# Mutating a minibinder against a DUF1398 protein

The binder covers a largely hydrophobic surface on a DUF1398 domain-containing protein from Pseudomonadota. Helices form one side of this surface, strands bearing tyrosines and valines form another, and loops add a methionine, a proline and more aromatic rings. A 94-residue minibinder meets it with its third and fourth helices and the loop between them.

Target sequence: MDYRRGETTYYFANGSSIRHVFETDEALIAADFDAKLIQEAILAAQSGQVMYPLFKALTFQAGCIGYHVWISGKNVQYFGRLGESHTEKFPV

Starting binder sequence: PYSEKEKEEIRKILEEILKLYEDYKAEVKDDIIDEEFEELERKVKEKIEKLPEELREKYERAKNWAYSMYDEFFAKDIVMLLIVAINELLEEVN

Co-folded model of the target and the binder:
């Protein structure tokens, strides 16, 4: 998901991808990318403590501008404004 | 570890869940969480409750995470992630 453009990209085993366009308020995205805050948000989501609206807000506070879901790679890569990245495996 | 009989029972349950998700993705036109999606999840929950606790907990973590990734207008994207999770559980049992 690219919050600046409201886009989300998915990559399938055959190389195809899905791109979703959303509107978002970039002013809510923190200036600094913080992979630890992203990890904390993911753990809270896995435990059922946070749902989509709150999870999205937590990634904003972590400076996340979007993420890519890699279906064949079974991971999600989160991005910051300076090309920072944090990769998390699917929780299975 | 599971006996061969237990593995057979677990595989049957997981394959039934997989079919429910795959049929939903193939047949439903709308990408929203609605009564059809809620009925799907109710049927899946009934089957999940028959799994050993270890596998139920792994599924629940994946489900919670999938719901955190997408809002109510992306039901099929949620289902796609859950299909991946079920296939991973099948691989663990085999």
């Amino acid at each position: 998901m690219d919050y600046r453009r409201g886009e989300t990209t998915y990559y399938f085993a055959n190389g195809s991808s899905i791109r979703h366009v959303f509107e978002t308020d970039e002013a809510l995205i923190a200036a600094d990318f913080d992979a630890k805050l992203i990890q904390e948000a993911i753990l809270a989501a896995q435990s059922g403590q946070v749902m989509y609206p709150l999870f999205k807000a937590l990634t904003f506070q972590a400076g996340c501008i979007g993420y890519h879901v890699w279906i064949s790679g079974k991971n999600v890569q989160y991005f910051g404004r300076l090309g920072e990245s944090h990769t998390e495996k699917f929780p299975v | 570890p599971y006996s061969e009989k237990e593995k057979e029972e677990i595989r049957k349950i997981l394959e039934e869940i997989l079919k429910l998700y795959e049929d939903y993705k193939a047949e439903v036109k709308d990408d929203i969480i609605d009564e059809e999606f809620e009925e799907l999840e109710r049927k899946v929950k009934e089957k999940i409750e028959k799994l050993p606790e270890e596998l139920r907990e792994k599924y629940e973590r994946a489900k919670n995470w999938a719901y955190s990734m997408y809002d109510e207008f992306f039901a099929k994207d949620i289902v796609m992630l859950l299909i991946v999770a079920i296939n991973e559980l099948l691989e663990e049992v085999n």

All structures and binding outcomes here are computational predictions, untested by experiment. Each mutant is built from and compared with the parent, meaning the best design up to that point. Mutations always refer to the binder.

## W65S + L81M

Predicted binding is stronger with W65S + L81M. In helix 3, the binder's W65 lies against target V76, F90 and P91, and the much smaller serine keeps only P91. In helix 4, M81 takes over the contact that L81 makes with target F90.

A gain despite lost contacts suggests that the rigid tryptophan fits awkwardly, or that flexible methionine suits F90 better than leucine does. The pair cannot separate these explanations. Both mutations pass into the new parent.

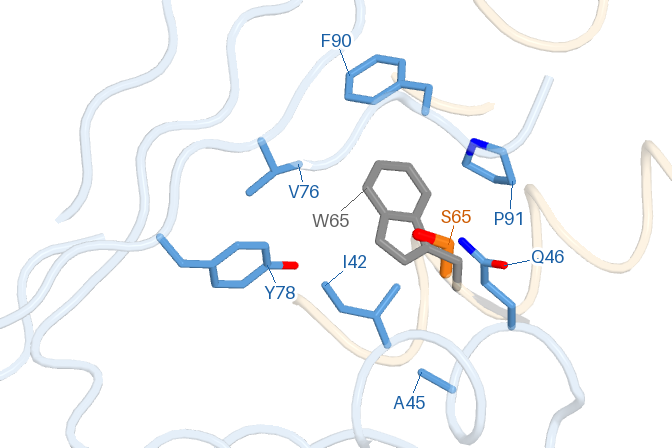
W65S near target V76, F90 and P91, with the old side chain in gray, the new one in orange and target residues in blue. Each close-up shows one of several predicted models, with close polar atoms joined by dashes; a bond that most other predictions lack is treated as absent in the text.

## M69I

M69I is expected to help. At the end of helix 3, both methionine and isoleucine touch target Y67 and hydrogen-bond to it through their own backbone, but isoleucine no longer reaches target V76. Nearby, the binder's own Y67 gains a backbone-to-backbone hydrogen bond with target Y52, while binder Y70 loses its hydrogen bond to target Y10.

The shorter, branched side chain may let this stretch settle differently while keeping it hydrophobic. I69 is carried forward.

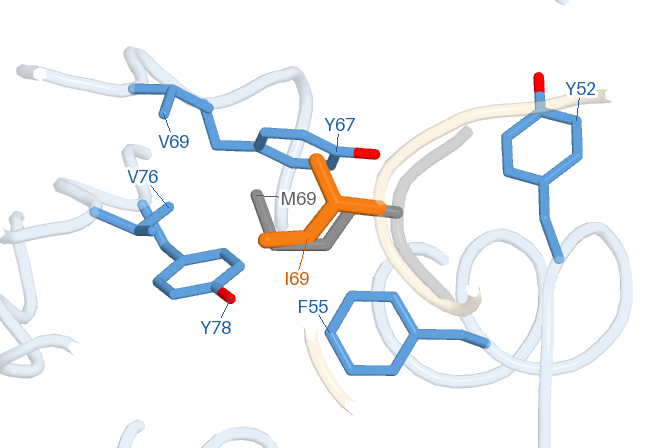
M69I among target F55, Y67, V69 and V76.

## A85L + E91K

Computed binding goes down sharply with A85L + E91K. Both sites are in helix 4. Leucine meets the same target V92 as alanine, so its added bulk finds no new partner. Binder E91 only grazes target K74, but replacing it with lysine puts two positive charges close together.

Repulsion is a plausible cause, although crowding at position 85 could contribute. A new contact between binder Y70 and target V69 does not compensate, and the parent stays.

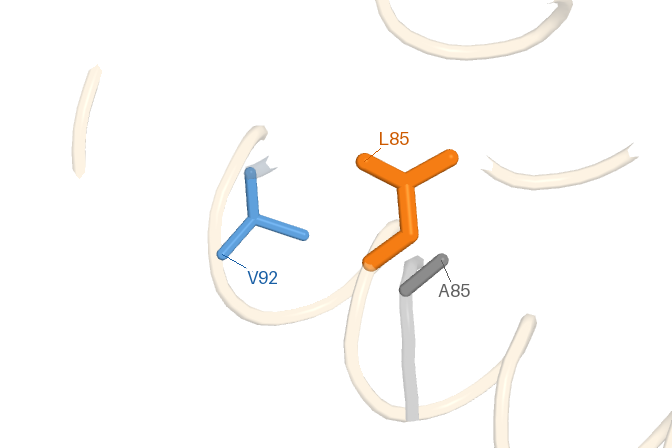
A85L beside target V92.

## K58D

K58D causes a large fall in predicted affinity. Binder K58, in helix 3, only brushes target V92, yet the aspartate mutant cannot be placed reliably on the target.

So faint a contact does not explain the result. Aspartate reverses the charge and is a poor helix former, so the damage may come from what is introduced. The mutation is dropped.

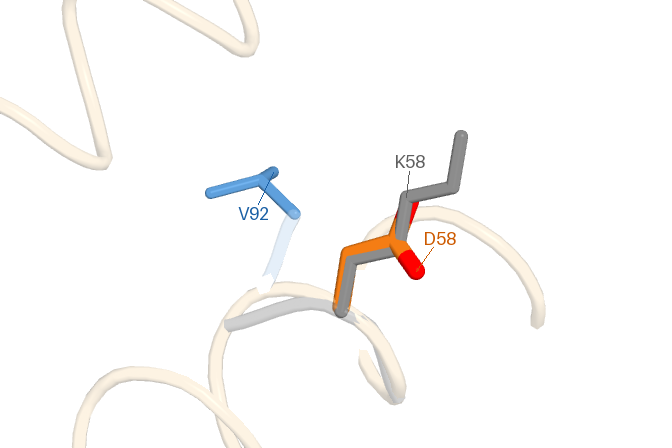
K58D near target V92, with the mutant laid onto the parent's pose.

## F74A + A85G

With F74A + A85G, predicted binding is far weaker. In the parent, the loop residue F74 rests on target H20 and binder A85 on target V92. The mutant has no dependable bound model.

Both mutations remove nonpolar surface, and glycine may also loosen helix 4. Either could be responsible, and neither is kept.

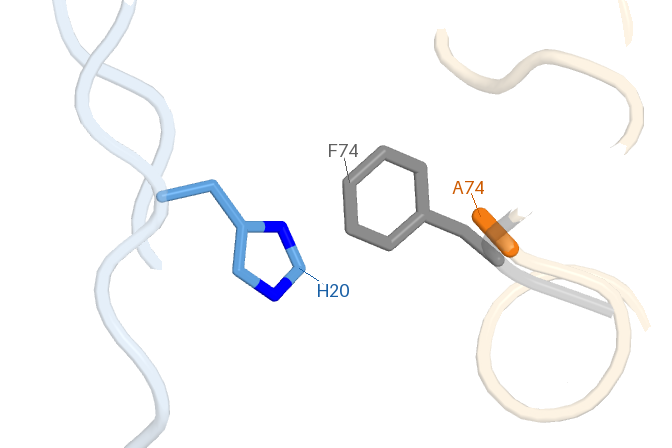
F74A near target H20, with the mutant superimposed on the parent's pose.

## S68Q

S68Q is expected to hurt badly. The binder's small S68, in helix 3, sits against target M51 and F55. With glutamine there, the prediction finds no convincing way to dock the binder.

The likely problem is space, since a longer side chain with a polar amide would have to fit against a close hydrophobic surface. The parent keeps its serine.

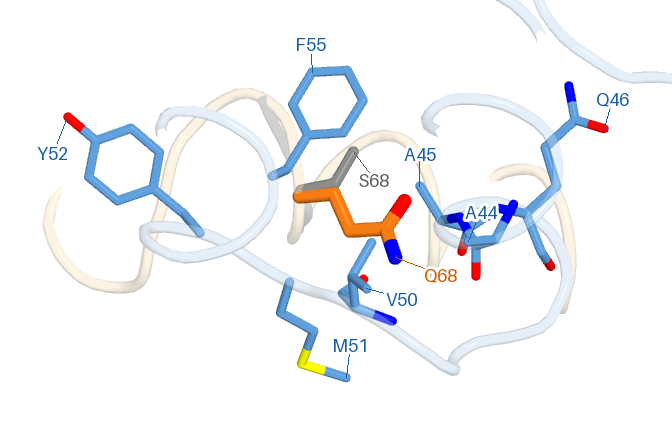
S68Q near target A45, M51, Y52 and F55, with the mutant placed in the parent's pose.

## A62G + Y67R

Predicted affinity falls steeply for A62G + Y67R, and the bound arrangement becomes uncertain. In the parent, binder A62 lightly touches target P91, while binder Y67 leans on target M51 and shares a backbone hydrogen bond with target Y52.

Arginine could in principle make the same backbone bond, but it replaces an aromatic partner for methionine with a charged one. Glycine may meanwhile destabilize helix 3. The two effects cannot be told apart, and the pair is discarded.

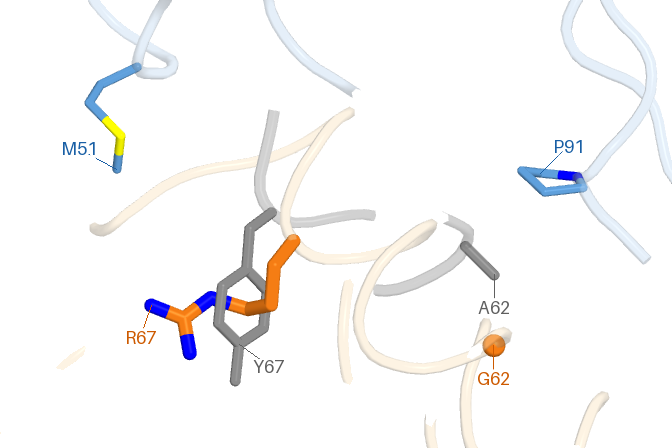
Y67R and A62G with target M51 and P91.

## I69H + Y70E + D71I + E88M

Computed binding drops heavily with I69H + Y70E + D71I + E88M, which yields no trustworthy complex. In the parent, binder I69 contacts target Y67, binder Y70 contacts target Y10, and binder D71 contacts target Y52. Over in helix 4, E88 lies against target K74 and V92 and forms a salt bridge with the lysine.

The mutant makes two hydrophobic contact residues more polar, changes the loop's chemistry and removes the charge needed for that salt bridge. No single mutation can be blamed, and the parent is unchanged.

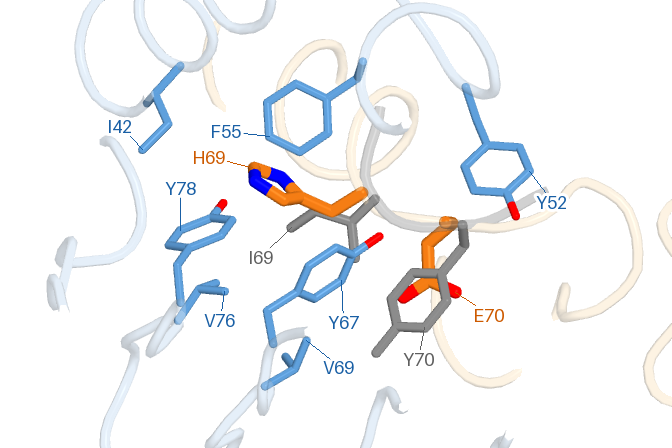
I69H and Y70E near target Y52, F55, Y67 and V69, with the mutant overlaid on the parent's pose.

## N64Y

N64Y makes predicted binding much weaker. Binder N64, in helix 3, nestles against target Q46 and G48 and hydrogen-bonds to the backbone of Q46. The tyrosine mutant has no well-defined position on the target.

Asparagine probably has the length and geometry to reach that backbone where the target's helix gives way to a loop. A bulky ring would struggle to do the same. N64 stays.

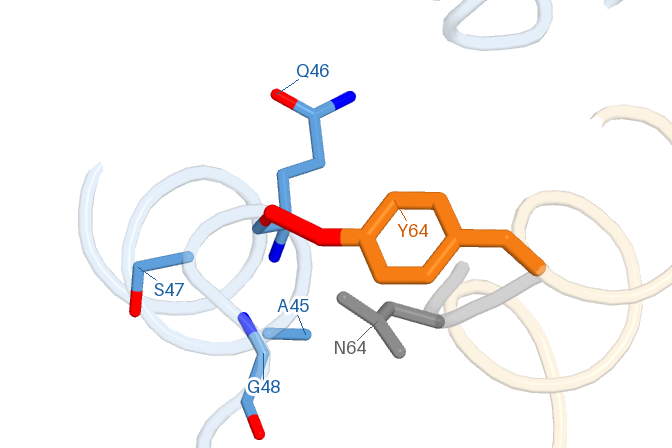
N64Y beside target Q46, S47 and G48.

## A62S + S68A + Y70F + F74M

Predicted affinity rises with A62S + S68A + Y70F + F74M. Binder S62 remains at the margin, just reaching target P91 and now V92. A68 keeps the serine's contacts with target M51 and F55. In the loop, F70 moves from target Y10 to target V69 and I71, while M74 touches Y10 in place of H20.

Elsewhere, binder R61 gains target P91, binder I69 gains target F55 and V69, and binder V84 loses target F90. Removing hydroxyls at positions 68 and 70 plausibly suits their nonpolar surroundings, but the credit belongs to the set. All four enter the parent.

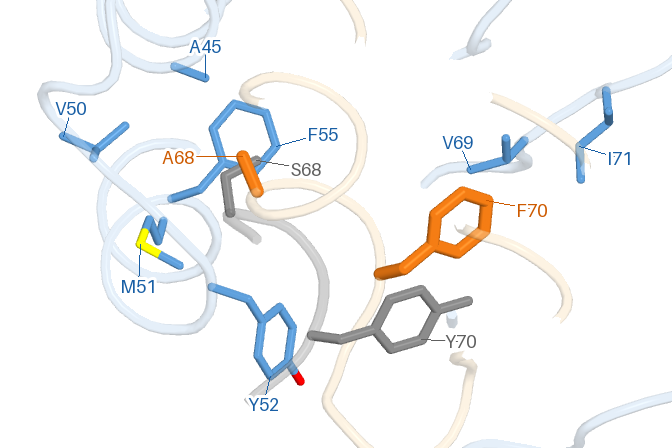
S68A and Y70F with target M51, F55, V69 and I71.

## S65M

Computed binding goes up with S65M. Serine touches only target P91, whereas methionine keeps that contact and extends to target I42, A45, Q46 and F55. Binder L89 also picks up target V92.

This position has now held three side chains. The starting tryptophan lies toward target V76 and F90, serine reaches little, and methionine reaches the target's helices. The inference is that shape and flexibility matter here more than sheer size. M65 is carried forward.

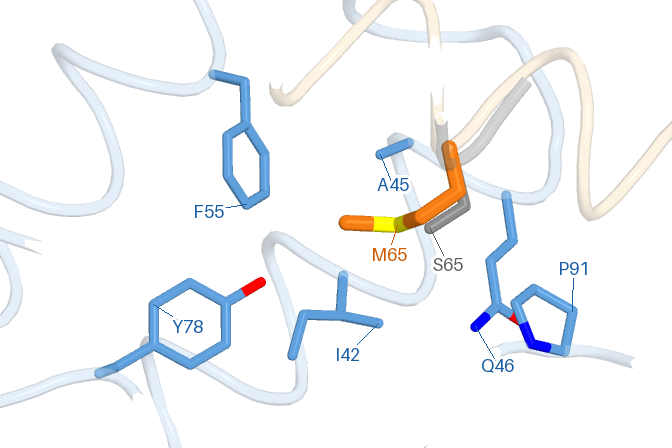
S65M among target I42, A45, Q46, F55 and P91.

## V84M

V84M is expected to hurt. In helix 4, valine contacts target K74, and methionine adds target I71. Binder S62 moves onto target P91 and hydrogen-bonds to the backbone of V92, and the backbone of binder I69 bonds to target Y10. However, binder A68 loses target M51 and binder L89 loses V92.

The longer side chain may nudge the binder out of its best seating, so that new contacts come at the expense of existing ones. Valine is retained.

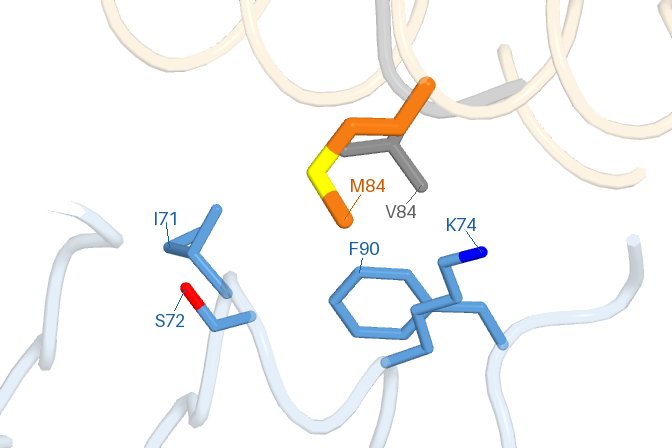
V84M near target I71, K74 and F90.

## N64Q + A68F + D77Q + M81Y

Predicted binding is far weaker for N64Q + A68F + D77Q + M81Y, and no credible docked structure emerges. Glutamine lengthens the binder side chain that hydrogen-bonds to the backbone of target Q46. Phenylalanine puts a ring where alanine fits against target M51 and F55, and tyrosine replaces the flexible methionine on target F90. Binder D77 has only a glancing contact with target I71.

Crowding at 64 and 68 would agree with the earlier single mutants, though this combination cannot establish it. None of the four is kept.

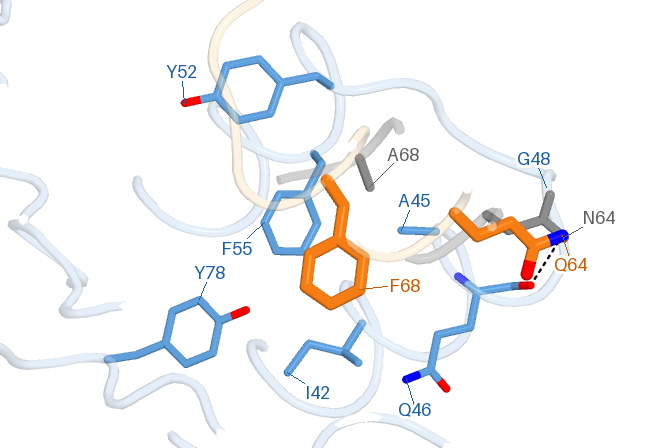
A68F and N64Q near target A45, Q46, G48 and F55.

## A68V + A85F

A68V + A85F sends computed binding down a long way. Binder V68 adds target A45 and Y52 to the alanine's M51 and F55, while F85 still meets only target V92. Binder S62 gains a hydrogen bond to the backbone of target P91, and binder I69 and F70 both engage target Y10.

Against this, three helix 3 contacts disappear: binder N64 with target G48, binder M65 with target F55, and binder Y67 with target M51. Added bulk at either site may wedge the helix away from these partners. Both alanines remain.

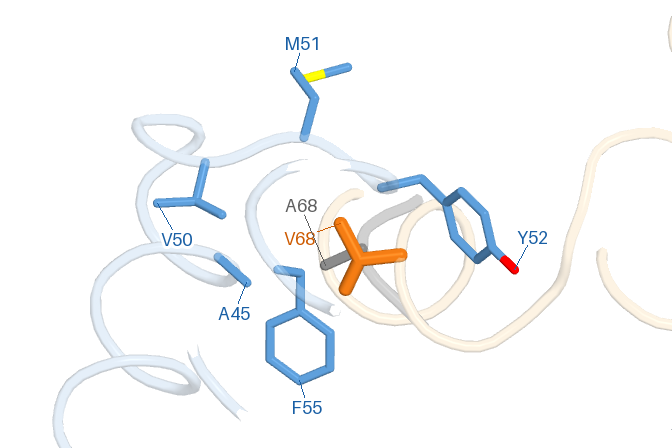
A68V among target A45, M51, Y52 and F55.

## K58A

K58A leaves predicted affinity about the same. In this parent, binder K58 rests against target V92, and alanine only skims it.

The lysine therefore seems to contribute little, which suggests that the earlier loss with K58D stems from aspartate's charge or helix preference. With nothing gained, the parent keeps K58.

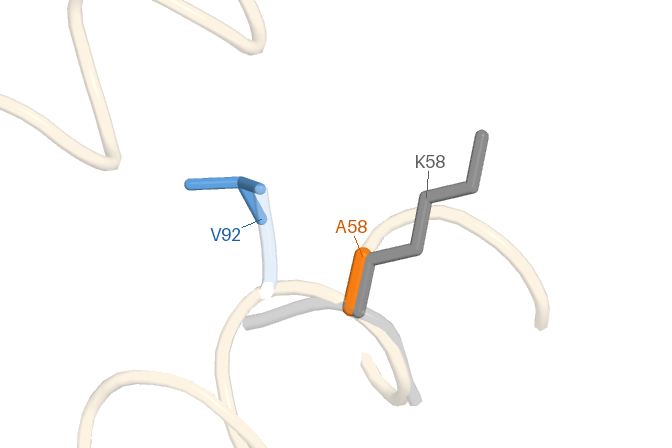
K58A beside target V92.

## R61W

Predicted affinity falls with R61W. In helix 3, binder R61 spans target Q46 and P91, but tryptophan keeps only P91. Binder M65 also loses Q46, and binder A68 loses target M51. The backbone of binder I69 gains a hydrogen bond to target Y10, and binder F70 gains a contact there.

Arginine's long, flexible chain seems better able to bridge the target's helix and loop than a rigid ring. The parent stands.

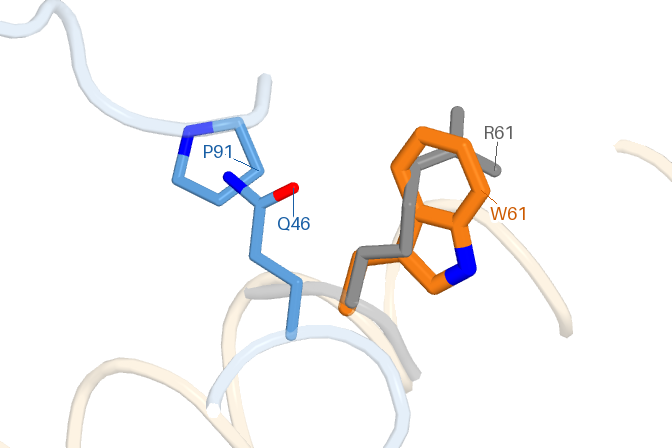
R61W near target Q46 and P91.

## The resulting design

The best design is the S65M mutant. Relative to the start, it carries A62S + W65M + S68A + M69I + Y70F + F74M + L81M. Its predicted binding is far stronger, and its interface is modelled with confidence.

Final binder sequence: PYSEKEKEEIRKILEEILKLYEDYKAEVKDDIIDEEFEELERKVKEKIEKLPEELREKYERSKNMAYAIFDEFMAKDIVMMLIVAINELLEEVN

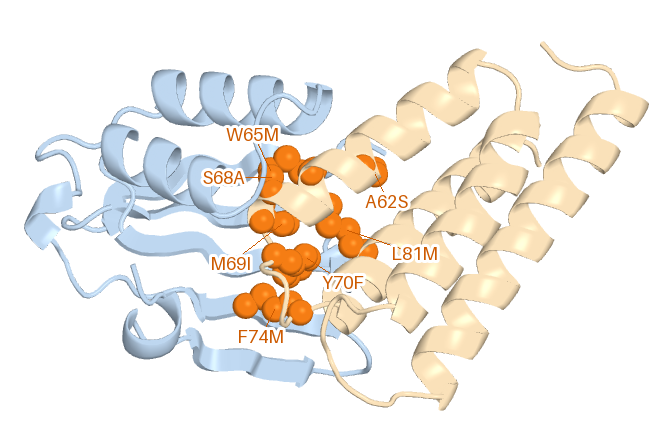
The whole final complex, with the target in pale blue, the binder in pale orange and side chains that differ from the start as orange spheres.

## What this target wants from a binder

The predictions favor a close hydrophobic fit along binder helix 3. Position 65 does well with a flexible methionine that reaches target I42, A45, Q46, F55 and P91, and position 69 with an isoleucine against target F55, Y67 and V69. Position 68 appears to need a small residue beside target M51 and F55. Around these, the models favor keeping binder N64 for its hydrogen bond to the target backbone and binder R61 across target Q46 and P91. Binder Y67 on target M51 and binder F70 on target V69 complete this patch, though neither is tested alone.

On helix 4, the favored design has M80 against target I71, M81 against F90, a compact V84 against K74, and A85 and L89 against V92. Binder E88 supplies a salt bridge to target K74.

The predictions argue against aspartate at binder position 58, tryptophan at 61, tyrosine at 64, glutamine at 68 and methionine at 84. Evidence from combined mutations also counsels against bulk at 68 and 85, glycine in the contacting helices, and positive charge near target K74. Extra contacts alone are a poor guide, since computed binding tends to fall when they come at the cost of helix 3's fit against target M51 and its neighbors.